A cysteine, the first in a Cys-Pro-Pro-Cys motif, was the landmark of this site. The target was a TlpA family protein disulfide reductase, and the binder was an 80-residue minibinder. Every structure and outcome here was computed, and none was measured.

Target sequence: MVLLLITACSDQQPQNTPENETSQAEFLFLDGNSGSLADLNGKWTFLNFWSISCPPCYKEMPDLVKLYDEFQSEHFELIGVAMSYDRPDLVIDTKEKYQLNYPISLDLNNEINQRFGPVEMIPTTVLLAPDGQIVKKHVGLITYQQLKTMLLETRAAYNKEI

Starting binder: MIKLTKEEKEEYLKTMKEDIEEAWDLMIKKGKKNIEDMEILLDYIRYYRKVLKKQGNHKDEKEFEKVEKNLEKMIEKKKQ

Predicted structure:
């Protein structure tokens, strides 16, 4: 009787995808500035999901620094997204200690992770096209050469389809 | 949604295992056993065991428990 209405609640499977969520996920950068996914329009963007408690995440930091130093422009972005469970003060300490030259965003409400996942394993790096679509992902350690190849080959293929 | 296939999860674990083994071989082969590098590797082994346990890979988790303990002993000997 009342349980018949409960059937609608069982349809809340964890299959809500980032494409069906609002585009209101906002970056909160360590300098206190915020940004939105719309600010990435027109850019090829790597989002790198990491945590202060993730040893393999640290191993790829020099490669991310190298990529950002080479490709930073008005048409390219790299954002390190610290997992929601990381303490902000420790994220700040890590950015300073490892001299990360790319933007780091907190994700305290877990909204960025929910938009792009959830990400099951870290590090995870996704590549966004200029229209904000996820076009590539890499789970686990990634090297500078893998990042560069992924960017250049994906961009070349994407431009042919336009 | 970024969901991992079974193959992607297996490749993730395989890559972490290979990275740990490569770091171990470099430490032994080059004979460079400074405490900082050994502690970094120890943290990575502990993280790998945590992931293995979450994924239900008890065989490899138990195997790397032995690897962890051996490295702990090496670190203690280095501290004298």

The motif began at target Cys54. The binder's second helix lay against it, while the N-terminal loop and first helix met the target segments from Gly117 to Ile122 and from Lys137 to Leu141. Each mutant was made from the working design, the best one so far, and compared with it.

## Mutant 1: Ile2, Leu4 and Tyr12

This mutant combined isoleucine 2 to leucine, leucine 4 to lysine and tyrosine 12 to tryptophan. In the binder's loop, Ile2 had touched target Gly117 and Lys137, and Leu4 had touched Glu120, Met121 and Val139. Tyr12, in the first helix, had rested on target Met121, Val139 and Gly140 and hydrogen-bonded to the Ile122 backbone.

Predicted binding deteriorated relative to the starting design. No reliable bound arrangement emerged, and no single mutation could be blamed.

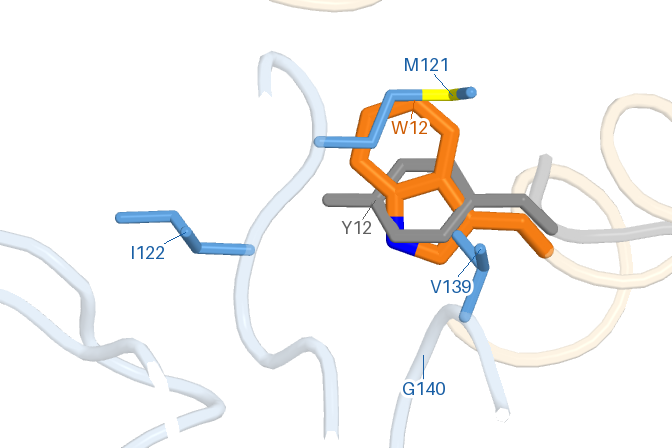
Tyrosine 12 to tryptophan, with the old side chain gray, the new one orange, and target Met121, Ile122, Val139 and Gly140 blue. Throughout, dashed lines are the polar contacts of just the one model drawn; the text goes by what most predictions agree on, which may be fewer bonds.

## Mutant 2: Tyr12

Tyrosine 12 to arginine replaced the ring lying against target Met121, Val139 and Gly140. The mutant was predicted to bind far less strongly than the working design, and its placement was uncertain. A flexible, charged side chain was probably a poor substitute on this largely nonpolar patch.

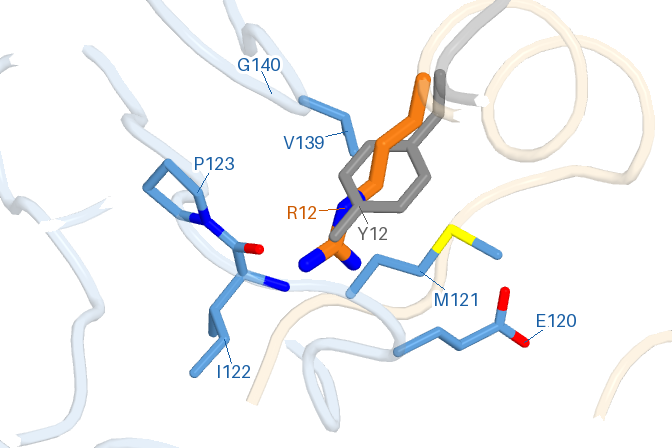
Tyrosine 12 to arginine, overlaid on the earlier pose, near target Met121, Ile122 and Val139.

## Mutant 3: Met1

Methionine 1 to glycine removed a terminal side chain that had leaned on target Gly117 and Pro118. For predicted binding this was inconsequential, and the mutation was not kept. Gly1 made no lasting contact, suggesting that the methionine's contacts had been worth little, as is common at a mobile chain end.

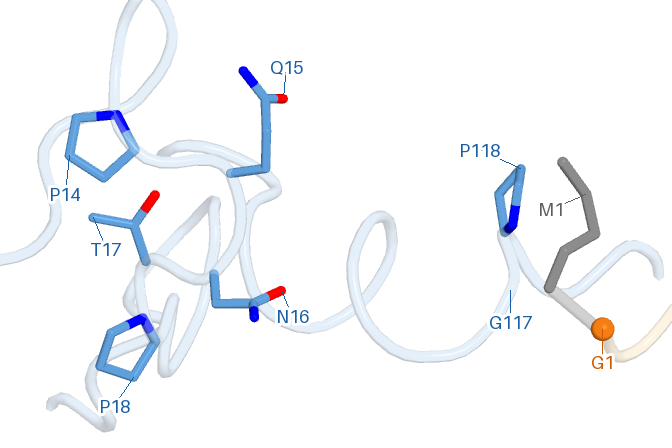
Methionine 1 to glycine, with target Gly117, Pro118 and the stretch from Pro14 to Pro18.

## Mutant 4: Asp19

Aspartate 19 to serine altered a first-helix residue that had touched target Leu141 and formed a salt bridge with Lys59. In the model, it appeared to leave the binder worse at binding. The complex was too uncertain to show whether lost charge, reduced packing or a change in the helix was responsible.

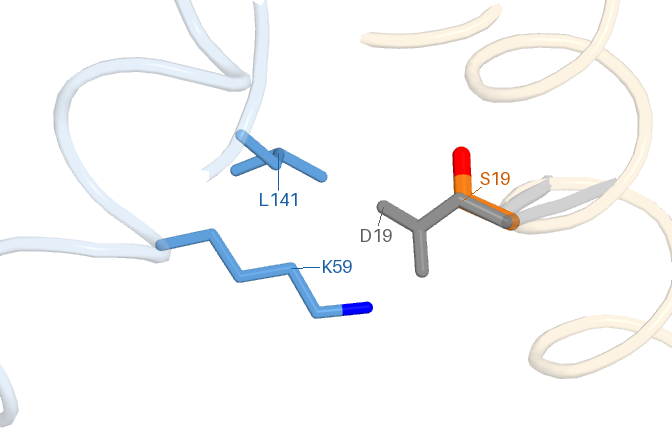
Aspartate 19 to serine, overlaid on the earlier pose, beside target Lys59 and Leu141.

## Mutant 5: Lys3

Lysine 3 to tyrosine changed a loop residue that had only grazed target Glu120. Once it was made, the predicted interaction was preserved at about the same level, and the working design kept its lysine. Tyr3 merely brushed target Lys137, so the ring apparently found little surface to cover.

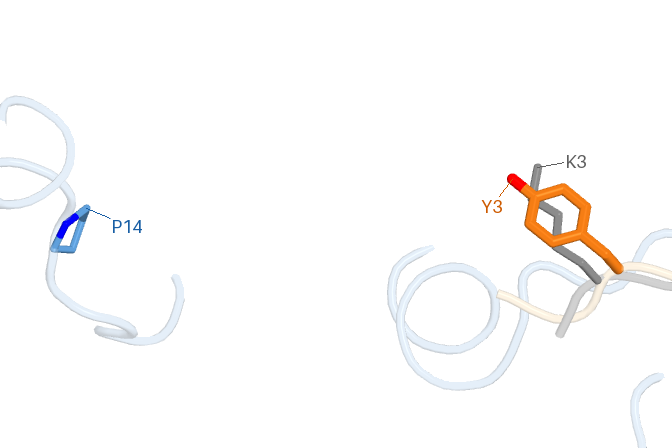
Lysine 3 to tyrosine, with target Pro14.

## Mutant 6: Tyr12

Tyrosine 12 to asparagine put a small amide where the ring had reached across target Met121 and Val139 to the Ile122 backbone. With it introduced, binding was expected to weaken greatly. No dependable pose was found. Asparagine could form hydrogen bonds in principle, but was probably too short to reproduce tyrosine's reach and packing.

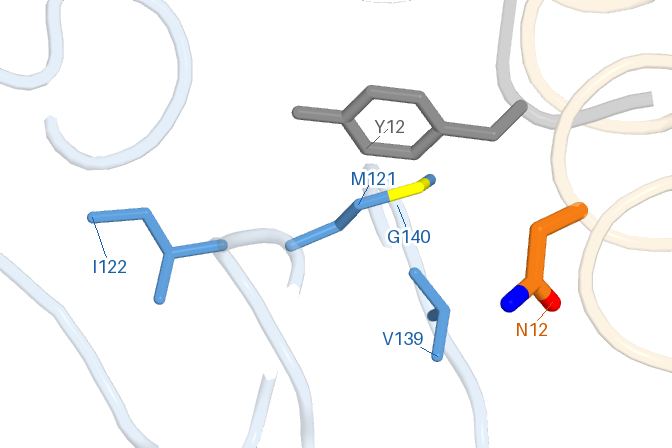
Tyrosine 12 to asparagine, among target Met121, Ile122, Val139 and Gly140.

## Mutant 7: Glu8, Tyr12 and Asp19

The first helix received glutamate 8 to glutamine, tyrosine 12 to leucine and aspartate 19 to lysine. Glu8 had lacked a consistent partner, Tyr12 had bonded to target Ile122, and Asp19 had paired with target Lys59.

Computed binding deteriorated sharply, leaving no trustworthy complex. Leucine lacked the hydroxyl, and Lys19 may have repelled target Lys59, but these effects could not be separated.

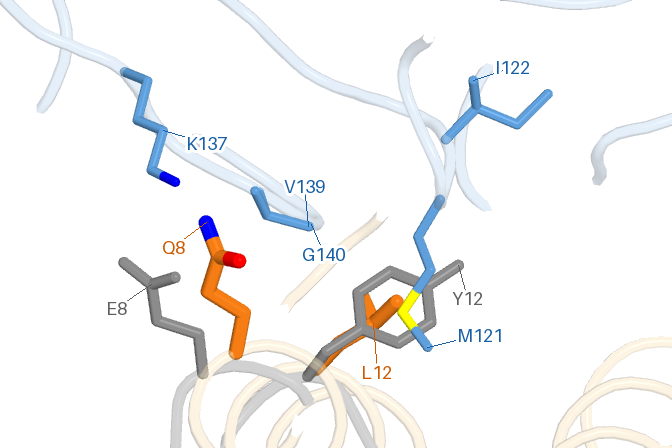
Tyrosine 12 to leucine and glutamate 8 to glutamine, overlaid on the earlier pose, near target Met121, Ile122, Lys137 and Val139.

## Mutant 8: Leu4

Leucine 4 to methionine changed a loop residue nestled against target Glu120, Met121 and Val139, with its backbone hydrogen-bonded to Glu120. The mutant was predicted to bind about as strongly as the working design and was not adopted. Met4 retained all those contacts, so either nonpolar side chain seemed able to fill the space.

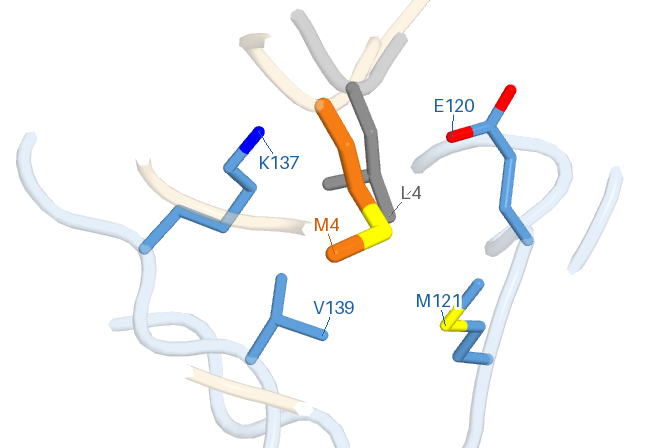
Leucine 4 to methionine, against target Glu120, Met121, Lys137 and Val139.

## Mutant 9: Asp19

Aspartate 19 to proline removed the charge from the residue touching target Lys59 and Leu141. For predicted binding this was beneficial, and the mutant became the working design.

Pro19 still touched both residues, without the salt bridge, and binder Met16 gained contacts with target Pro56, Pro123 and Leu141. Proline, which often bends helices, may have adjusted this one enough to seat Met16. Since serine had fared worse, simply removing the charge was an unlikely explanation.

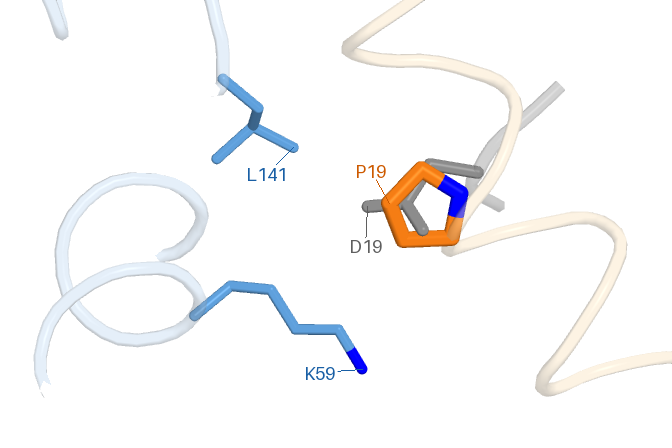
Aspartate 19 to proline, beside target Lys59 and Leu141.

## Mutant 10: Thr15

Threonine 15 to glutamine lengthened a first-helix side chain that had hydrogen-bonded to the backbone of target Leu141. The modelled binder appeared worse at binding than the working design and could not be placed reliably. The longer side chain may have fitted less easily in these particular surroundings, though no contacts were available to confirm it.

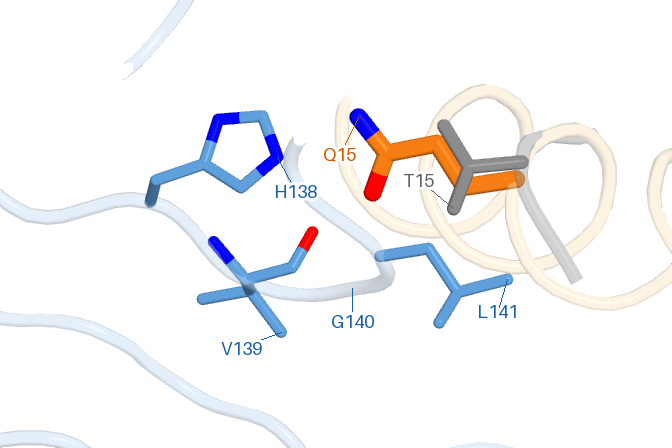
Threonine 15 to glutamine, overlaid on the earlier pose, along target His138 to Leu141.

## Mutant 11: Val51

Valine 51 to asparagine affected a second-helix residue with no persistent target contact. Once it was made, the predicted interaction was undermined. Asn51 had no steady partner on the target either, so contacts did not explain the loss. The polar amide might have disturbed the binder's own packing.

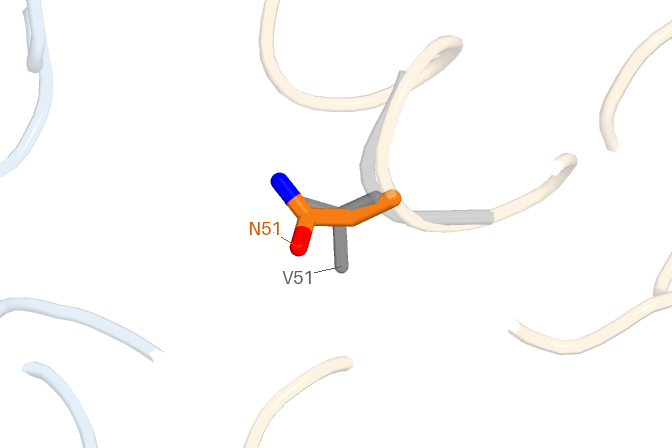
Valine 51 to asparagine, with no target residue near enough to draw.

## Mutant 12: Tyr44

Tyrosine 44 to lysine replaced a second-helix ring that had covered target Pro55 and Pro56. With lysine there, binding was expected to weaken severely, and no convincing complex was obtained. The favorable packing of an aromatic face against prolines was probably something a charged, flexible chain could not supply.

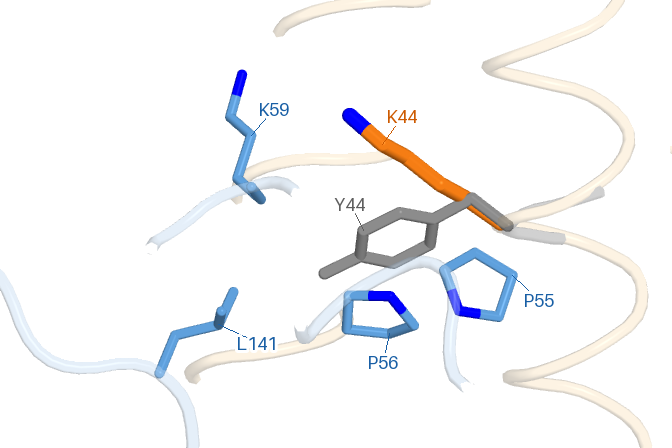
Tyrosine 44 to lysine, overlaid on the earlier pose, near target Pro55, Pro56, Lys59 and Leu141.

## Mutant 13: Met1, Tyr12 and Tyr44

Methionine 1 to serine came with tyrosine 12 to histidine and tyrosine 44 to phenylalanine. On the target, Met1 had touched Gly117, Tyr12 the patch around Met121 and Ile122, and Tyr44 the motif's prolines.

Predicted binding deteriorated steeply, and the pose was unresolved. Earlier single mutants made the loss of Tyr12 the leading suspect, but Phe44 could not be judged separately.

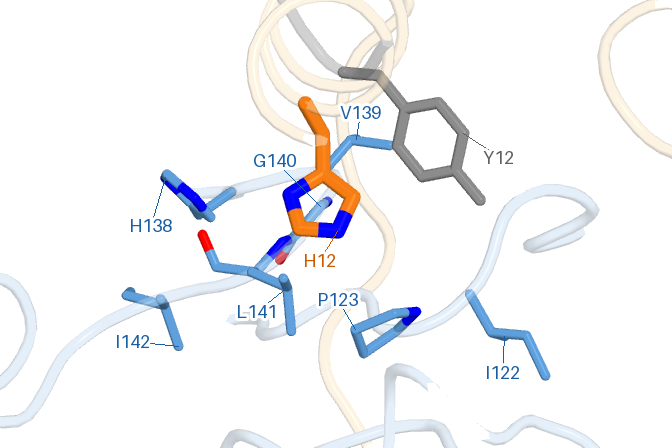
Tyrosine 12 to histidine, overlaid on the earlier pose, near target Ile122, Pro123, Val139 and Gly140.

## Mutant 14: Thr15

Threonine 15 to leucine placed a hydrocarbon where a hydroxyl had bonded to the backbone of target Leu141. The mutant was computed to bind much less strongly than the working design, with no well-defined placement. Leucine probably added bulk beside a polar backbone group while offering it no hydrogen bond.

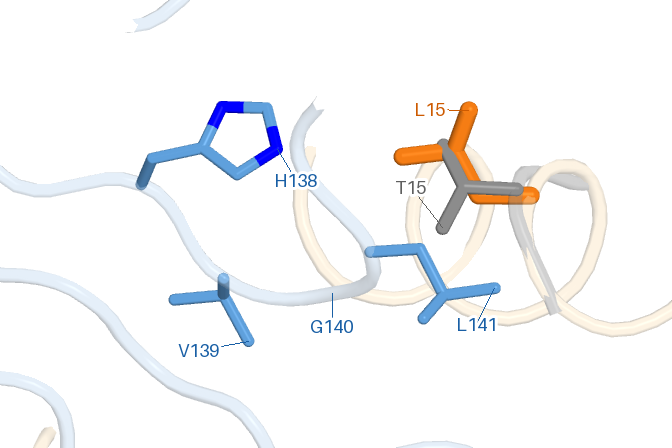
Threonine 15 to leucine, overlaid on the earlier pose, along target His138 to Leu141.

## Mutant 15: Ile40

Isoleucine 40 to phenylalanine enlarged a second-helix residue that had made no regular contact with the target. For predicted binding this was highly beneficial, and Phe40 joined Pro19 in the working design.

The ring lay against target Pro55, Tyr58 and Lys59. It apparently crossed a gap that isoleucine could not, extending the buried surface along the target's helix.

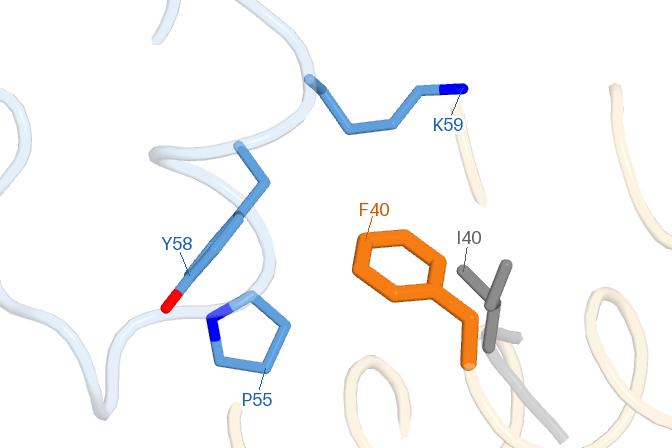
Isoleucine 40 to phenylalanine, facing target Pro55, Tyr58 and Lys59.

## Mutant 16: Tyr12

Tyrosine 12 to phenylalanine removed only the hydroxyl that had bonded to the backbone of target Ile122. In the model, this appeared to leave the binder far worse at binding.

Phe12 still rested on target Met121, Val139 and Gly140, which pointed to the missing hydrogen bond as the cause. Binder Tyr47 picked up a bond to the Ile122 backbone, evidently without making up the loss.

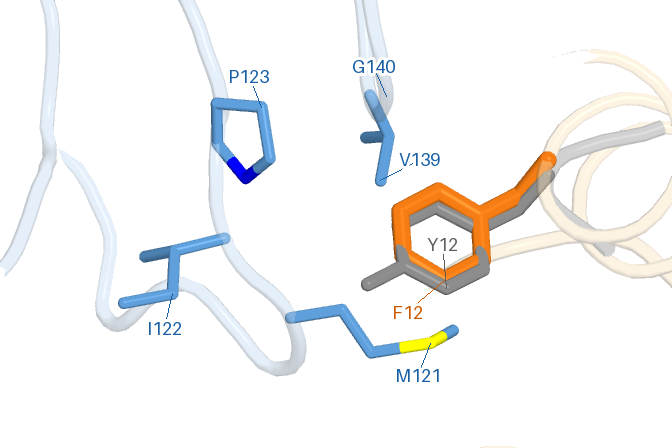
Tyrosine 12 to phenylalanine, among target Met121, Ile122, Val139 and Gly140.

## Mutant 17: Phe40

Phenylalanine 40 to valine shortened the side chain lying on target Pro55, Tyr58 and Lys59. Once it was made, the predicted interaction was badly undermined. Val40 held none of these contacts, although binder Met1 gained one with target Pro118. Like isoleucine, valine seemed too short to reach the target's helix.

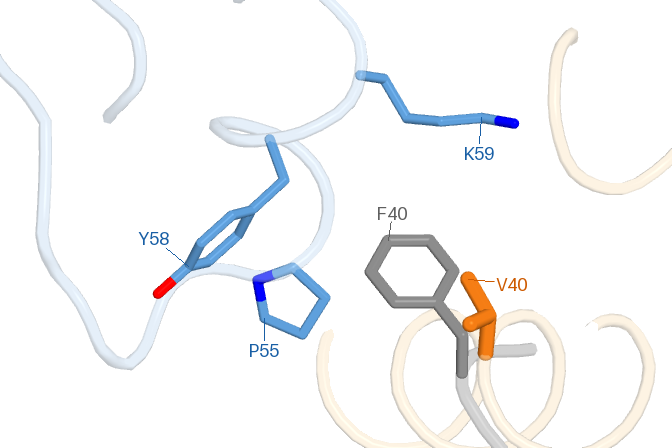
Phenylalanine 40 to valine, facing target Pro55, Tyr58 and Lys59.

## Mutant 18: Ile2, Thr15 and Gln55

Isoleucine 2 to tryptophan was combined with threonine 15 to glutamine and glutamine 55 to isoleucine. In the working design, Ile2 had only skimmed target Lys137, Thr15 had by now only slight contact with target Leu141, and Gln55, in the second helix, had rested on target Met121. Predicted binding improved, and all three mutations were kept.

Trp2 spread over target Thr124, Lys137 and Val139, Gln15 hydrogen-bonded to the Leu141 backbone, and Ile55 stayed against Met121. Binder Lys54 also gained packing against target Met121 and a hydrogen bond to the Glu120 backbone. Broader nonpolar contact may have helped, but no mutation could be credited individually. Gln15 had been unfavorable alone in an earlier design, so either its surroundings now suited it or the other mutations outweighed its cost.

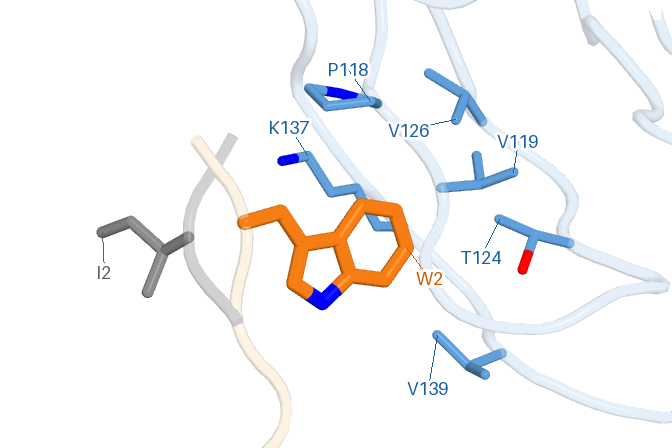
Isoleucine 2 to tryptophan, near target Thr124, Val126, Lys137 and Val139.

## The resulting design

Mutant 18 was the best overall, with a confidently modelled interface and far better predicted binding than the start. It carried the new residues Trp2, Gln15, Pro19, Phe40 and Ile55.

Final binder: MWKLTKEEKEEYLKQMKEPIEEAWDLMIKKGKKNIEDMEFLLDYIRYYRKVLKKIGNHKDEKEFEKVEKNLEKMIEKKKQ

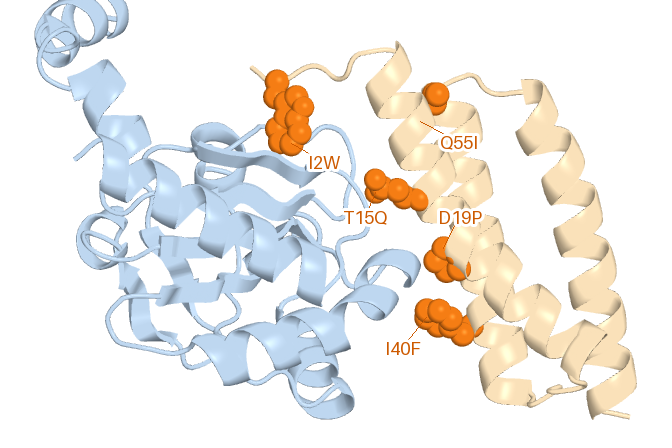
The whole final complex, with the target pale blue, the binder pale orange, and side chains that differ from the start as orange spheres.

## What the predictions favored

The predictions favored tyrosine at binder position 12, with its ring on target Met121, Val139 and Gly140 and its hydroxyl bonded to the Ile122 backbone. They also favored aromatic rings around the target's cysteine motif: Phe40 against Pro55, Tyr58 and Lys59, and Tyr44 over the prolines. Binder Tyr47 covered target Cys54 and the same prolines, but was never varied.

Near target Leu141, the preferred binder had Pro19, a well-seated Met16 and a side chain capable of hydrogen bonding at position 15. Position 4 accepted leucine or methionine, while Trp2, Gln15 and Ile55 were supported only as a set. The single mutations at positions 1 and 3 mattered little.

The computed results argued against replacing Tyr12, even with phenylalanine, and against leucine at 15, serine at 19, a short branched side chain at 40, lysine at 44 and asparagine at 51.